Engineer: The target is a bacterial sensory transduction regulator from Prevotellaceae: MAFIEKLEEYLKKEGYLPEMTEFGLQFKSENLDFLSFRDDQDELFLNLFFPQIFEVTEENRQDVLVAIDKANTEVKVAKSSVRFNNAVWVGVEMLLSETYDLGDIVPRALNMMKYYRDVFYHAYAETPSGKAAIEAAQQAEKK

The starting antibody Fv, numbered sequentially along each chain, is: VH: QVQLVQSGAEVKKPGSSVKVSCKASGGSFTNYFIHWVRQAPGQGLEWIGRIDPKSGKTNYNQKFKGRATITADKSTSTAYMELSSLRSEDTAVYYCARLGGGGEYIFEYWGQGTLVTVSS VL: QIQLTQSPSSLSASVGDRVTITCSASSSIIFFYWYQQKPGKAPKAWIYYASNLVSGVPSRFSGSGSGTDYTLTISSLQPEDFATYYCQQEGFRVSTFGGGTKVEIK

Modelled complex:
Amino acid sequence: MAFIEKLEEYLKKEGYLPEMTEFGLQFKSENLDFLSFRDDQDELFLNLFFPQIFEVTEENRQDVLVAIDKANTEVKVAKSSVRFNNAVWVGVEMLLSETYDLGDIVPRALNMMKYYRDVFYHAYAETPSGKAAIEAAQQAEKK
Amino acid sequence: QVQLVQSGAEVKKPGSSVKVSCKASGGSFTNYFIHWVRQAPGQGLEWIGRIDPKSGKTNYNQKFKGRATITADKSTSTAYMELSSLRSEDTAVYYCARLGGGGEYIFEYWGQGTLVTVSS
Amino acid sequence: QIQLTQSPSSLSASVGDRVTITCSASSSIIFFYWYQQKPGKAPKAWIYYASNLVSGVPSRFSGSGSGTDYTLTISSLQPEDFATYYCQQEGFRVSTFGGGTKVEIK
Repeated sequence: MAFIEKLEEYLKKEGYLPEMTEFGLQFKSENLDFLSFRDDQDELFLNLFFPQIFEVTEENRQDVLVAIDKANTEVKVAKSSVRFNNAVWVGVEMLLSETYDLGDIVPRALNMMKYYRDVFYHAYAETPSGKAAIEAAQQAEKK
Repeated sequence: QVQLVQSGAEVKKPGSSVKVSCKASGGSFTNYFIHWVRQAPGQGLEWIGRIDPKSGKTNYNQKFKGRATITADKSTSTAYMELSSLRSEDTAVYYCARLGGGGEYIFEYWGQGTLVTVSS
Repeated sequence: QIQLTQSPSSLSASVGDRVTITCSASSSIIFFYWYQQKPGKAPKAWIYYASNLVSGVPSRFSGSGSGTDYTLTISSLQPEDFATYYCQQEGFRVSTFGGGTKVEIK
């Protein structure tokens, strides 16, 4: 049984509703979408992603990268980068021993990725682009 | 090298059924889903559904649930799409398609298409 | 299900023109693709992950967008570019195509 199928089995056992495809699986946790990609070349490797937490444009790219670097420094295990489709993705990618326990890993990984997103949003809010976005939203509220 | 070869054109009466085949060669049949897409004359592409040949699990476009049945035969490396209760608006070219193996996850391989004509 | 709306449904342009095609999704999508189709032929894979050209696609093509709004641009239209272009999304359960944009010679 491939690792991705063991992960699917674990998720079903824990009450999630994973959807499997030839390239990976998707599931929801607390109404948030998470992904894992199939990697049949290495069955002792876990990947989990919290996709597309923030849209990247030419205008905000520099400030997004600053926020990524800051959040990557502050949060252990969960890290982010710019991926498909021009957006920030948070991921947990880790090597496994042959005696791994998904019950010990998956809940903690999901919580770290959710926490990472909050840290990233805070870091971005302190950039020039983030401050401009907050100011623009406050202006719109004033009519 | 990967090739998808479909069955020939069919003419059907309203209310009947059609079953189109798609034979895969040049790659692993069980490692890739087979998708079905149709195109009415002068119209756009419409995804019908897909099958995992390994498990037999299917997903359908809601529009076709209850009328479309997708199956696979591992021993012949062939997928099938059956559409029942045919109407004139089901007249279309029916394609099978498969993802490429390079991680792009885009439909790289397409069958030649099967014209199904539904006429009185 | 996610719906994809392409605009325009057709356009007429001259060789050398800059052409822009849009595709809007009813909700955020994860995997976004473009296909080119010529009459009587199956669609051809063209752009994957919104902005990456499939091998062999000319560099005059580009794609952009994220979330719900995506564009395909041809910087200088060539005779071989007259075709219909389709957007597509992959959602792990259901795949959806846009209605298509036919690019015709003026």

Analyst: All structures and binding outcomes here are computed predictions, not measurements.

Engineer: How does the VH L99I variant fare against the target compared with the starting design?

Analyst: About equally, by prediction. Leucine and isoleucine at this CDR-H3 position both rest against target E22, so moving the side chain's branch seems to change little. The starting design remains the current lead.

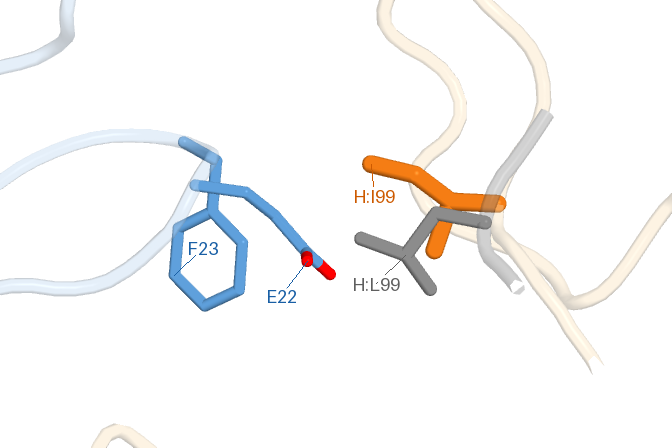
VH L99I is shown with the old side chain in gray, the new one in orange, and target E22 and F23 in blue. Here and below, any dashes link polar atoms that lie close in one sampled model; only those that persist from model to model count as bonds in the text.

Engineer: Does VH N31I make this binder stickier?

Analyst: No, it is predicted to be less sticky. Neither residue at this CDR-H1 position keeps a stable contact with the target. Elsewhere, VL I30 loses its packing against target L35, but the local contacts offer no explanation.

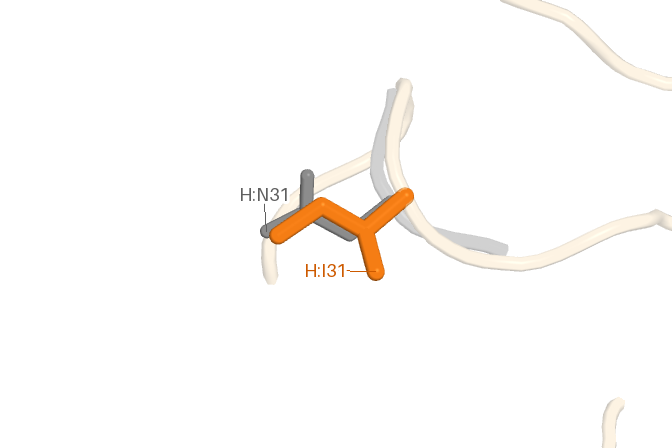
VH N31I is shown, with no target residue near enough to draw.

Engineer: Characterise the effect of VL E90K on binding.

Analyst: Favourable: predicted binding improves, and this becomes the current lead. The CDR-L3 glutamate lies against target F23, whereas lysine forms a salt bridge with target E22. Swapping a negative charge for a positive one beside an acidic loop probably accounts for the gain. VH R50 also pairs with target E22, and VL S66 gains a hydrogen bond to the backbone of target V56. Some packing goes: VL I30 leaves target L35, and VL F92 leaves target T21 and L25.

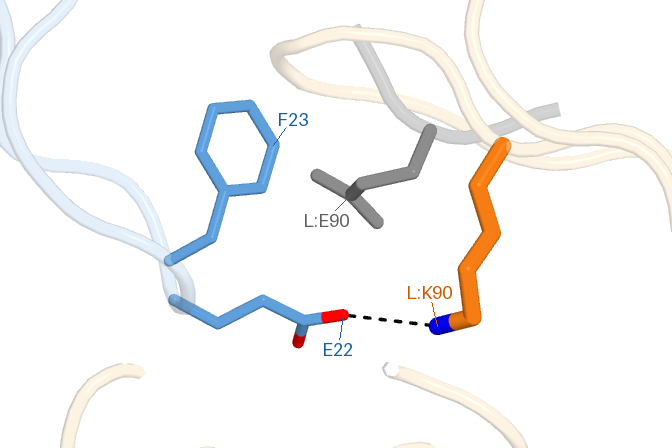
VL E90K is shown with target E22 and F23.

Engineer: What's the binding verdict on VL S51L?

Analyst: Unfavourable: weaker predicted binding. The CDR-L2 serine only grazes target N86, and leucine finds no lasting contact. A larger, nonpolar side chain may be a poor match for that polar neighbourhood.

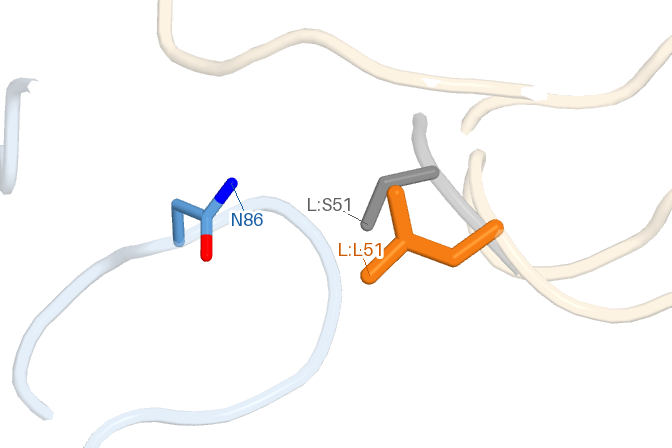
VL S51L appears with target N86.

Engineer: Where does the VL F32L variant stand relative to the current lead?

Analyst: Far behind in predicted binding. This CDR-L1 position loses its backbone hydrogen bond to target N85. Leucine has the same backbone atoms as phenylalanine, so the effect is presumably indirect, perhaps through the shape of the loop.

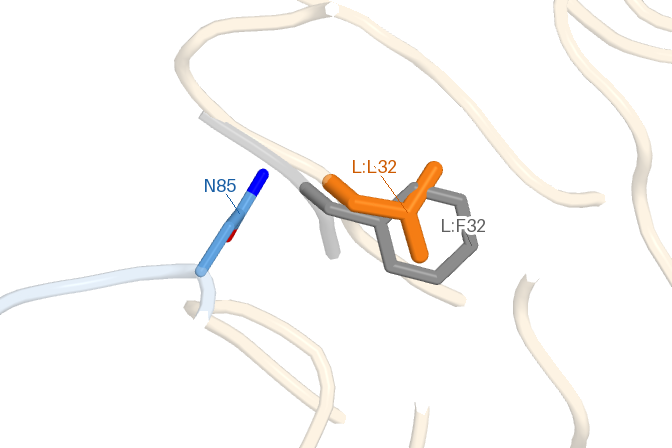
VL F32L is shown with target N85.

Engineer: Would VH K54W hurt how this binder sticks?

Analyst: Yes, it's predicted to hurt. The CDR-H2 lysine makes a salt bridge with target E5, although it also sits near the positive target R38. Tryptophan holds on to neither. VH H35 gains packing against target E22, while VL S66 loses a hydrogen bond to target E55. The salt bridge seems worth more than relief from the nearby like charge.

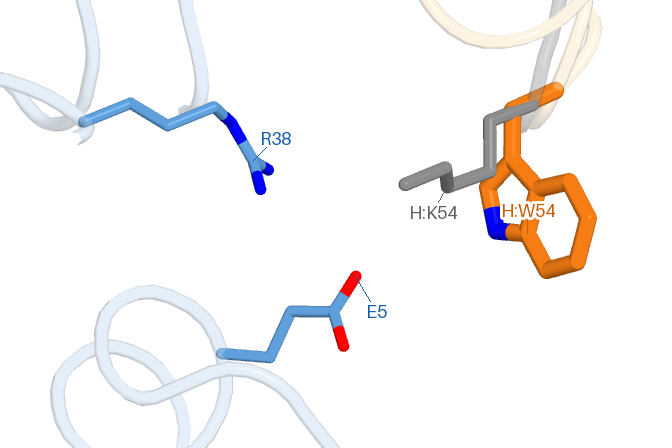
VH K54W appears with target E5 and R38.

Engineer: How does the VH L99K variant fare against the current lead?

Analyst: About equally in the prediction, so leucine stays. Lysine lies against target E22 just as leucine does, without forming a salt bridge. A positive charge near an acid apparently needs suitable geometry to pay off.

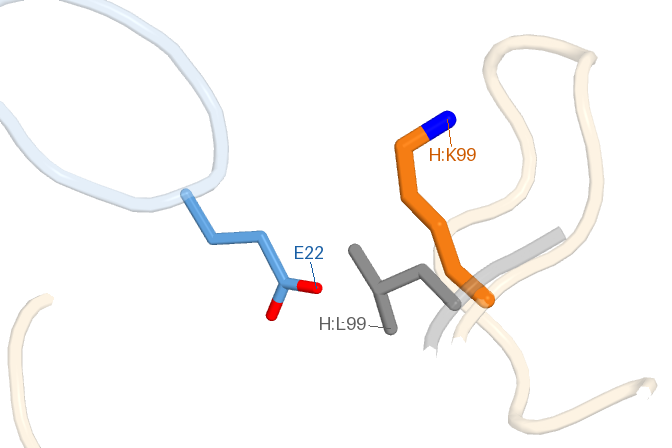
VH L99K is shown with target E22.

Engineer: Does VL F92T make the binder stickier?

Analyst: No, it is expected to be less sticky. The CDR-L3 phenylalanine packs against target F23, Q26 and L35. Threonine keeps the first two, adds target T21 and hydrogen-bonds to target Q26, but gives up target L35. VH F33 also loses contact with target T21, and VL S66 loses its hydrogen bond to target E55. The new polar bond seems insufficient to replace the ring's broad nonpolar surface.

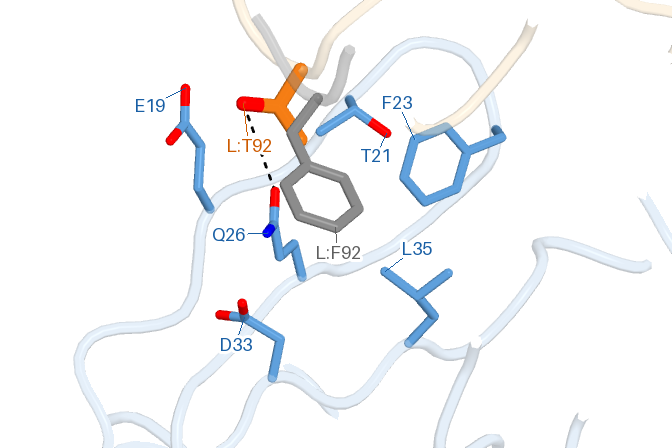
VL F92T appears with target E19, T21, F23, Q26, D33 and L35.

Engineer: Characterise the effect of VL I30N.

Analyst: Strongly unfavourable: predicted binding suffers greatly. In the current lead, this CDR-L1 isoleucine makes a backbone hydrogen bond to target N85. Asparagine keeps it and adds backbone and side-chain hydrogen bonds to target Q52, so the contacts alone don't explain the drop. Perhaps stripping water from the polar amide costs more than those bonds return.

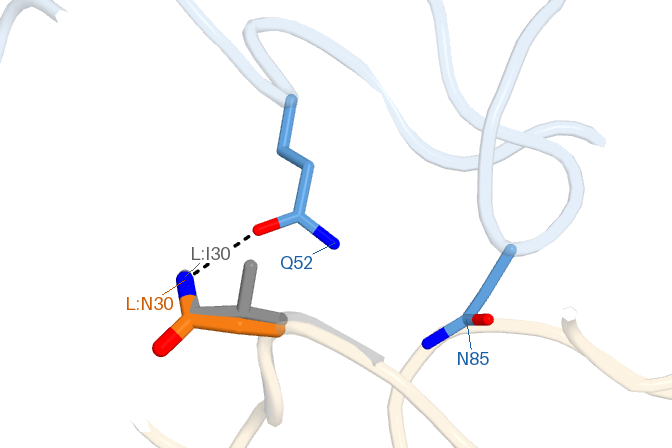
VL I30N is shown with target Q52 and N85.

Engineer: What's the verdict on VL F92L?

Analyst: Unfavourable: weaker modelled binding. Leucine retains the phenylalanine's contacts with target F23 and Q26 but, like threonine, misses target L35. Being hydrophobic appears insufficient here without the ring's reach or flat shape.

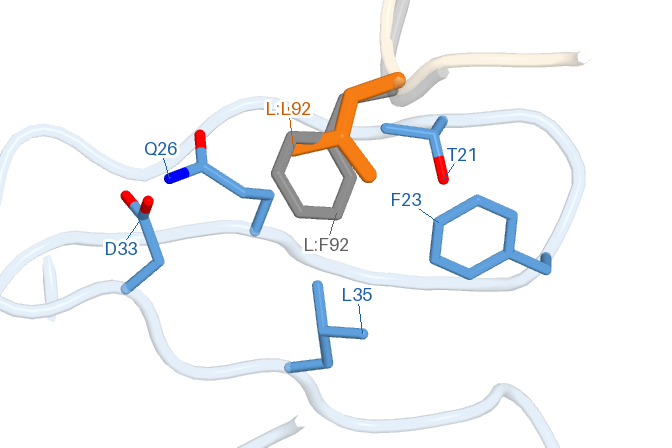
VL F92L appears with target T21, F23, Q26, D33 and L35.

Engineer: Where does the VL I30S variant stand?

Analyst: Far behind the current lead in predicted binding. Serine preserves the backbone hydrogen bond to target N85, so no lost contact accounts for it. Taken with asparagine, it suggests that this position needs nonpolar bulk.

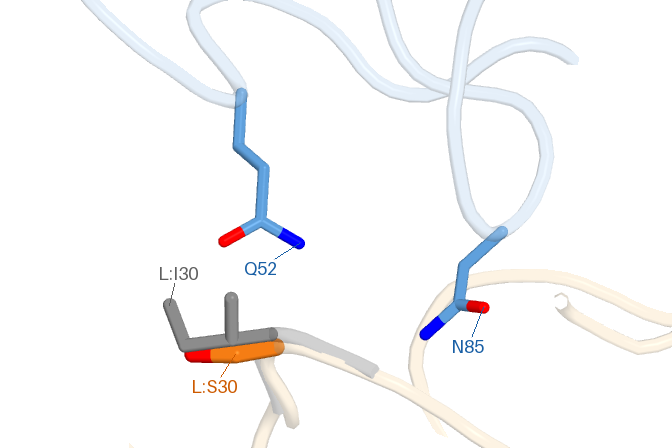
VL I30S is shown with target Q52 and N85.

Engineer: Would VH Y105T hurt binding?

Analyst: Yes, that is the prediction. The CDR-H3 tyrosine lies against target F23 and F37, while threonine reaches only the former and is probably too short to span that aromatic patch. VL F32 also loses its backbone hydrogen bond to target N85, and VL S66 loses both its hydrogen bond and its packing with target E55.

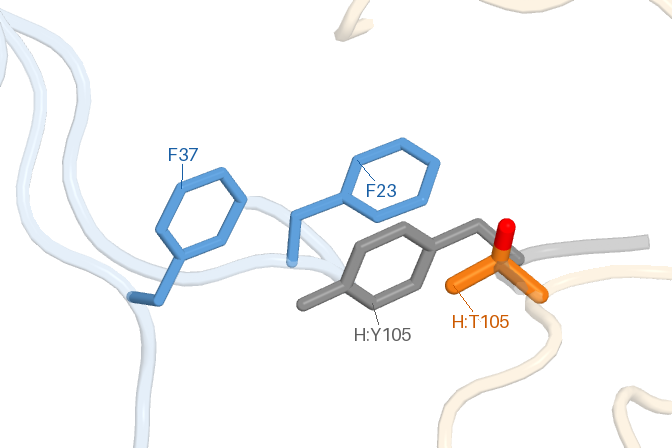
VH Y105T appears with target F23 and F37.

Engineer: How does the VL F92R variant fare?

Analyst: Far worse than the current lead, by prediction. Arginine keeps target Q26, touches target E19 and hydrogen-bonds to the backbone of target L17, but abandons target F23 and L35. The hydrogen bonds from VL F32 to target N85 and from VL S66 to target V56 also disappear. The charged side chain seems to turn toward polar partners, away from the hydrophobic patch that phenylalanine covers.

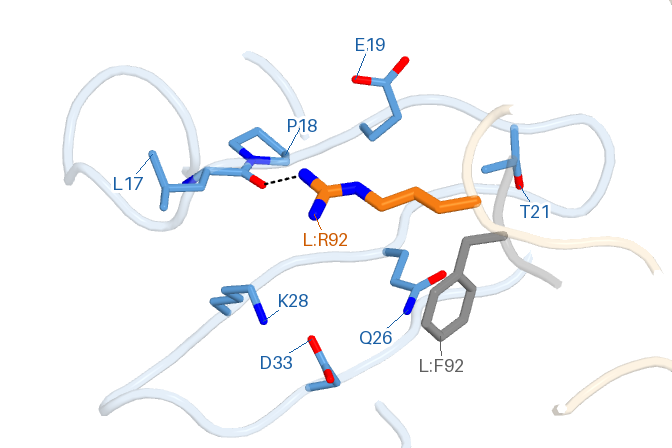
VL F92R is shown with target residues including L17, E19 and Q26.

Engineer: Does VH L99I make the binder stickier now that it carries VL E90K?

Analyst: Yes, it is predicted to be stickier, and it becomes the current lead. Isoleucine still rests against target E22 as leucine does. Around it, VH H35 gains packing against that glutamate, while VH R50 loses its salt bridge to it. That trade doesn't clearly explain the gain. Since the same replacement is neutral in the starting design, its value seems to depend on VL K90, which also engages target E22.

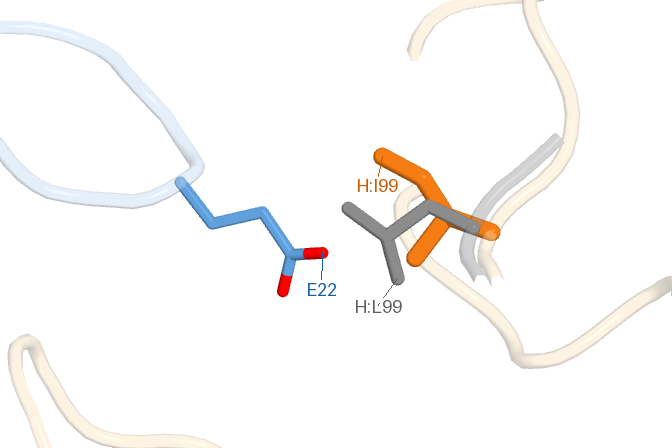
VH L99I appears with target E22.

Engineer: Characterise the effect of VL F32L on this new lead.

Analyst: Strongly unfavourable again: computed binding falls sharply. This time leucine keeps the backbone hydrogen bond to target N85, so losing that bond cannot explain both results. The ring may instead support the structure of CDR-L1.

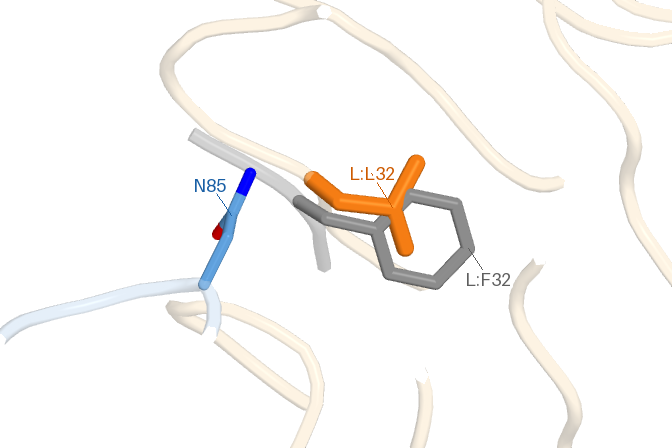
VL F32L appears with target N85.

Engineer: What's the binding verdict on VL I30L?

Analyst: Favourable: stronger predicted binding, making this the current lead. Leucine keeps the backbone hydrogen bond to target N85 and adds packing against target F23 and W89. Elsewhere, VH R50 gains a salt bridge with target E19, and VL F92 regains target T21. Leucine preserves the nonpolar bulk that asparagine and serine lack, and branching farther from the backbone may fit those rings better than isoleucine does.

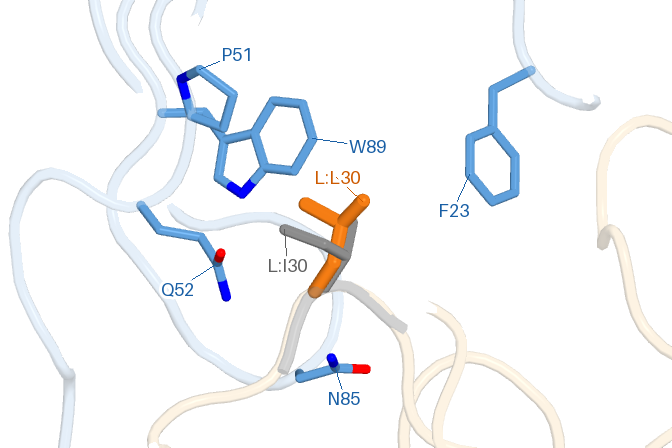
VL I30L is shown with target F23, P51, Q52, N85 and W89.

Engineer: Which design is best overall?

Analyst: The one carrying VL E90K, VH L99I and VL I30L. It is predicted to bind far better than the start, and its interface is modelled with confidence. Its sequence is: VH: QVQLVQSGAEVKKPGSSVKVSCKASGGSFTNYFIHWVRQAPGQGLEWIGRIDPKSGKTNYNQKFKGRATITADKSTSTAYMELSSLRSEDTAVYYCARIGGGGEYIFEYWGQGTLVTVSS VL: QIQLTQSPSSLSASVGDRVTITCSASSSILFFYWYQQKPGKAPKAWIYYASNLVSGVPSRFSGSGSGTDYTLTISSLQPEDFATYYCQQKGFRVSTFGGGTKVEIK

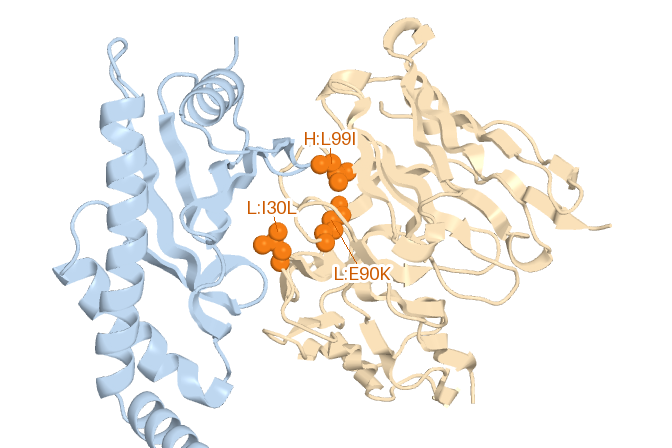
The whole final complex shows the target in pale blue and the binder in pale orange, with side chains that differ from the start as orange spheres.

Engineer: What does this target want from a binder?

Analyst: The predictions favour well-fitted nonpolar side chains over target F23, L35, F37 and W89: leucine at VL 30, phenylalanine at VL 92 and tyrosine at VH 105. VL F31 also covers this surface, though no variant tests it.

At the acidic residues, they favour positive charges placed to form salt bridges, namely VL K90 with target E22 and VH K54 with target E5. VH R50 and VL R93, both untested, pair with target E19. With VL K90 present, isoleucine is preferred at VH 99, where lysine adds nothing.

Hydrogen bonds from the CDR-L1 backbone to target Q52 and N85, and from framework VL G65 and S66 to target N86, E55 and V56, extend the interface. In that region, the predictions favour keeping phenylalanine at VL 32 and the small serine at VL 51.

They argue against polar residues at VL 30, smaller or charged residues at VL 92, shrinking VH Y105, and hydrophobic replacements at VH N31 or K54. At VL 30 and 92, an extra hydrogen bond is predicted to be a poor trade for nonpolar bulk.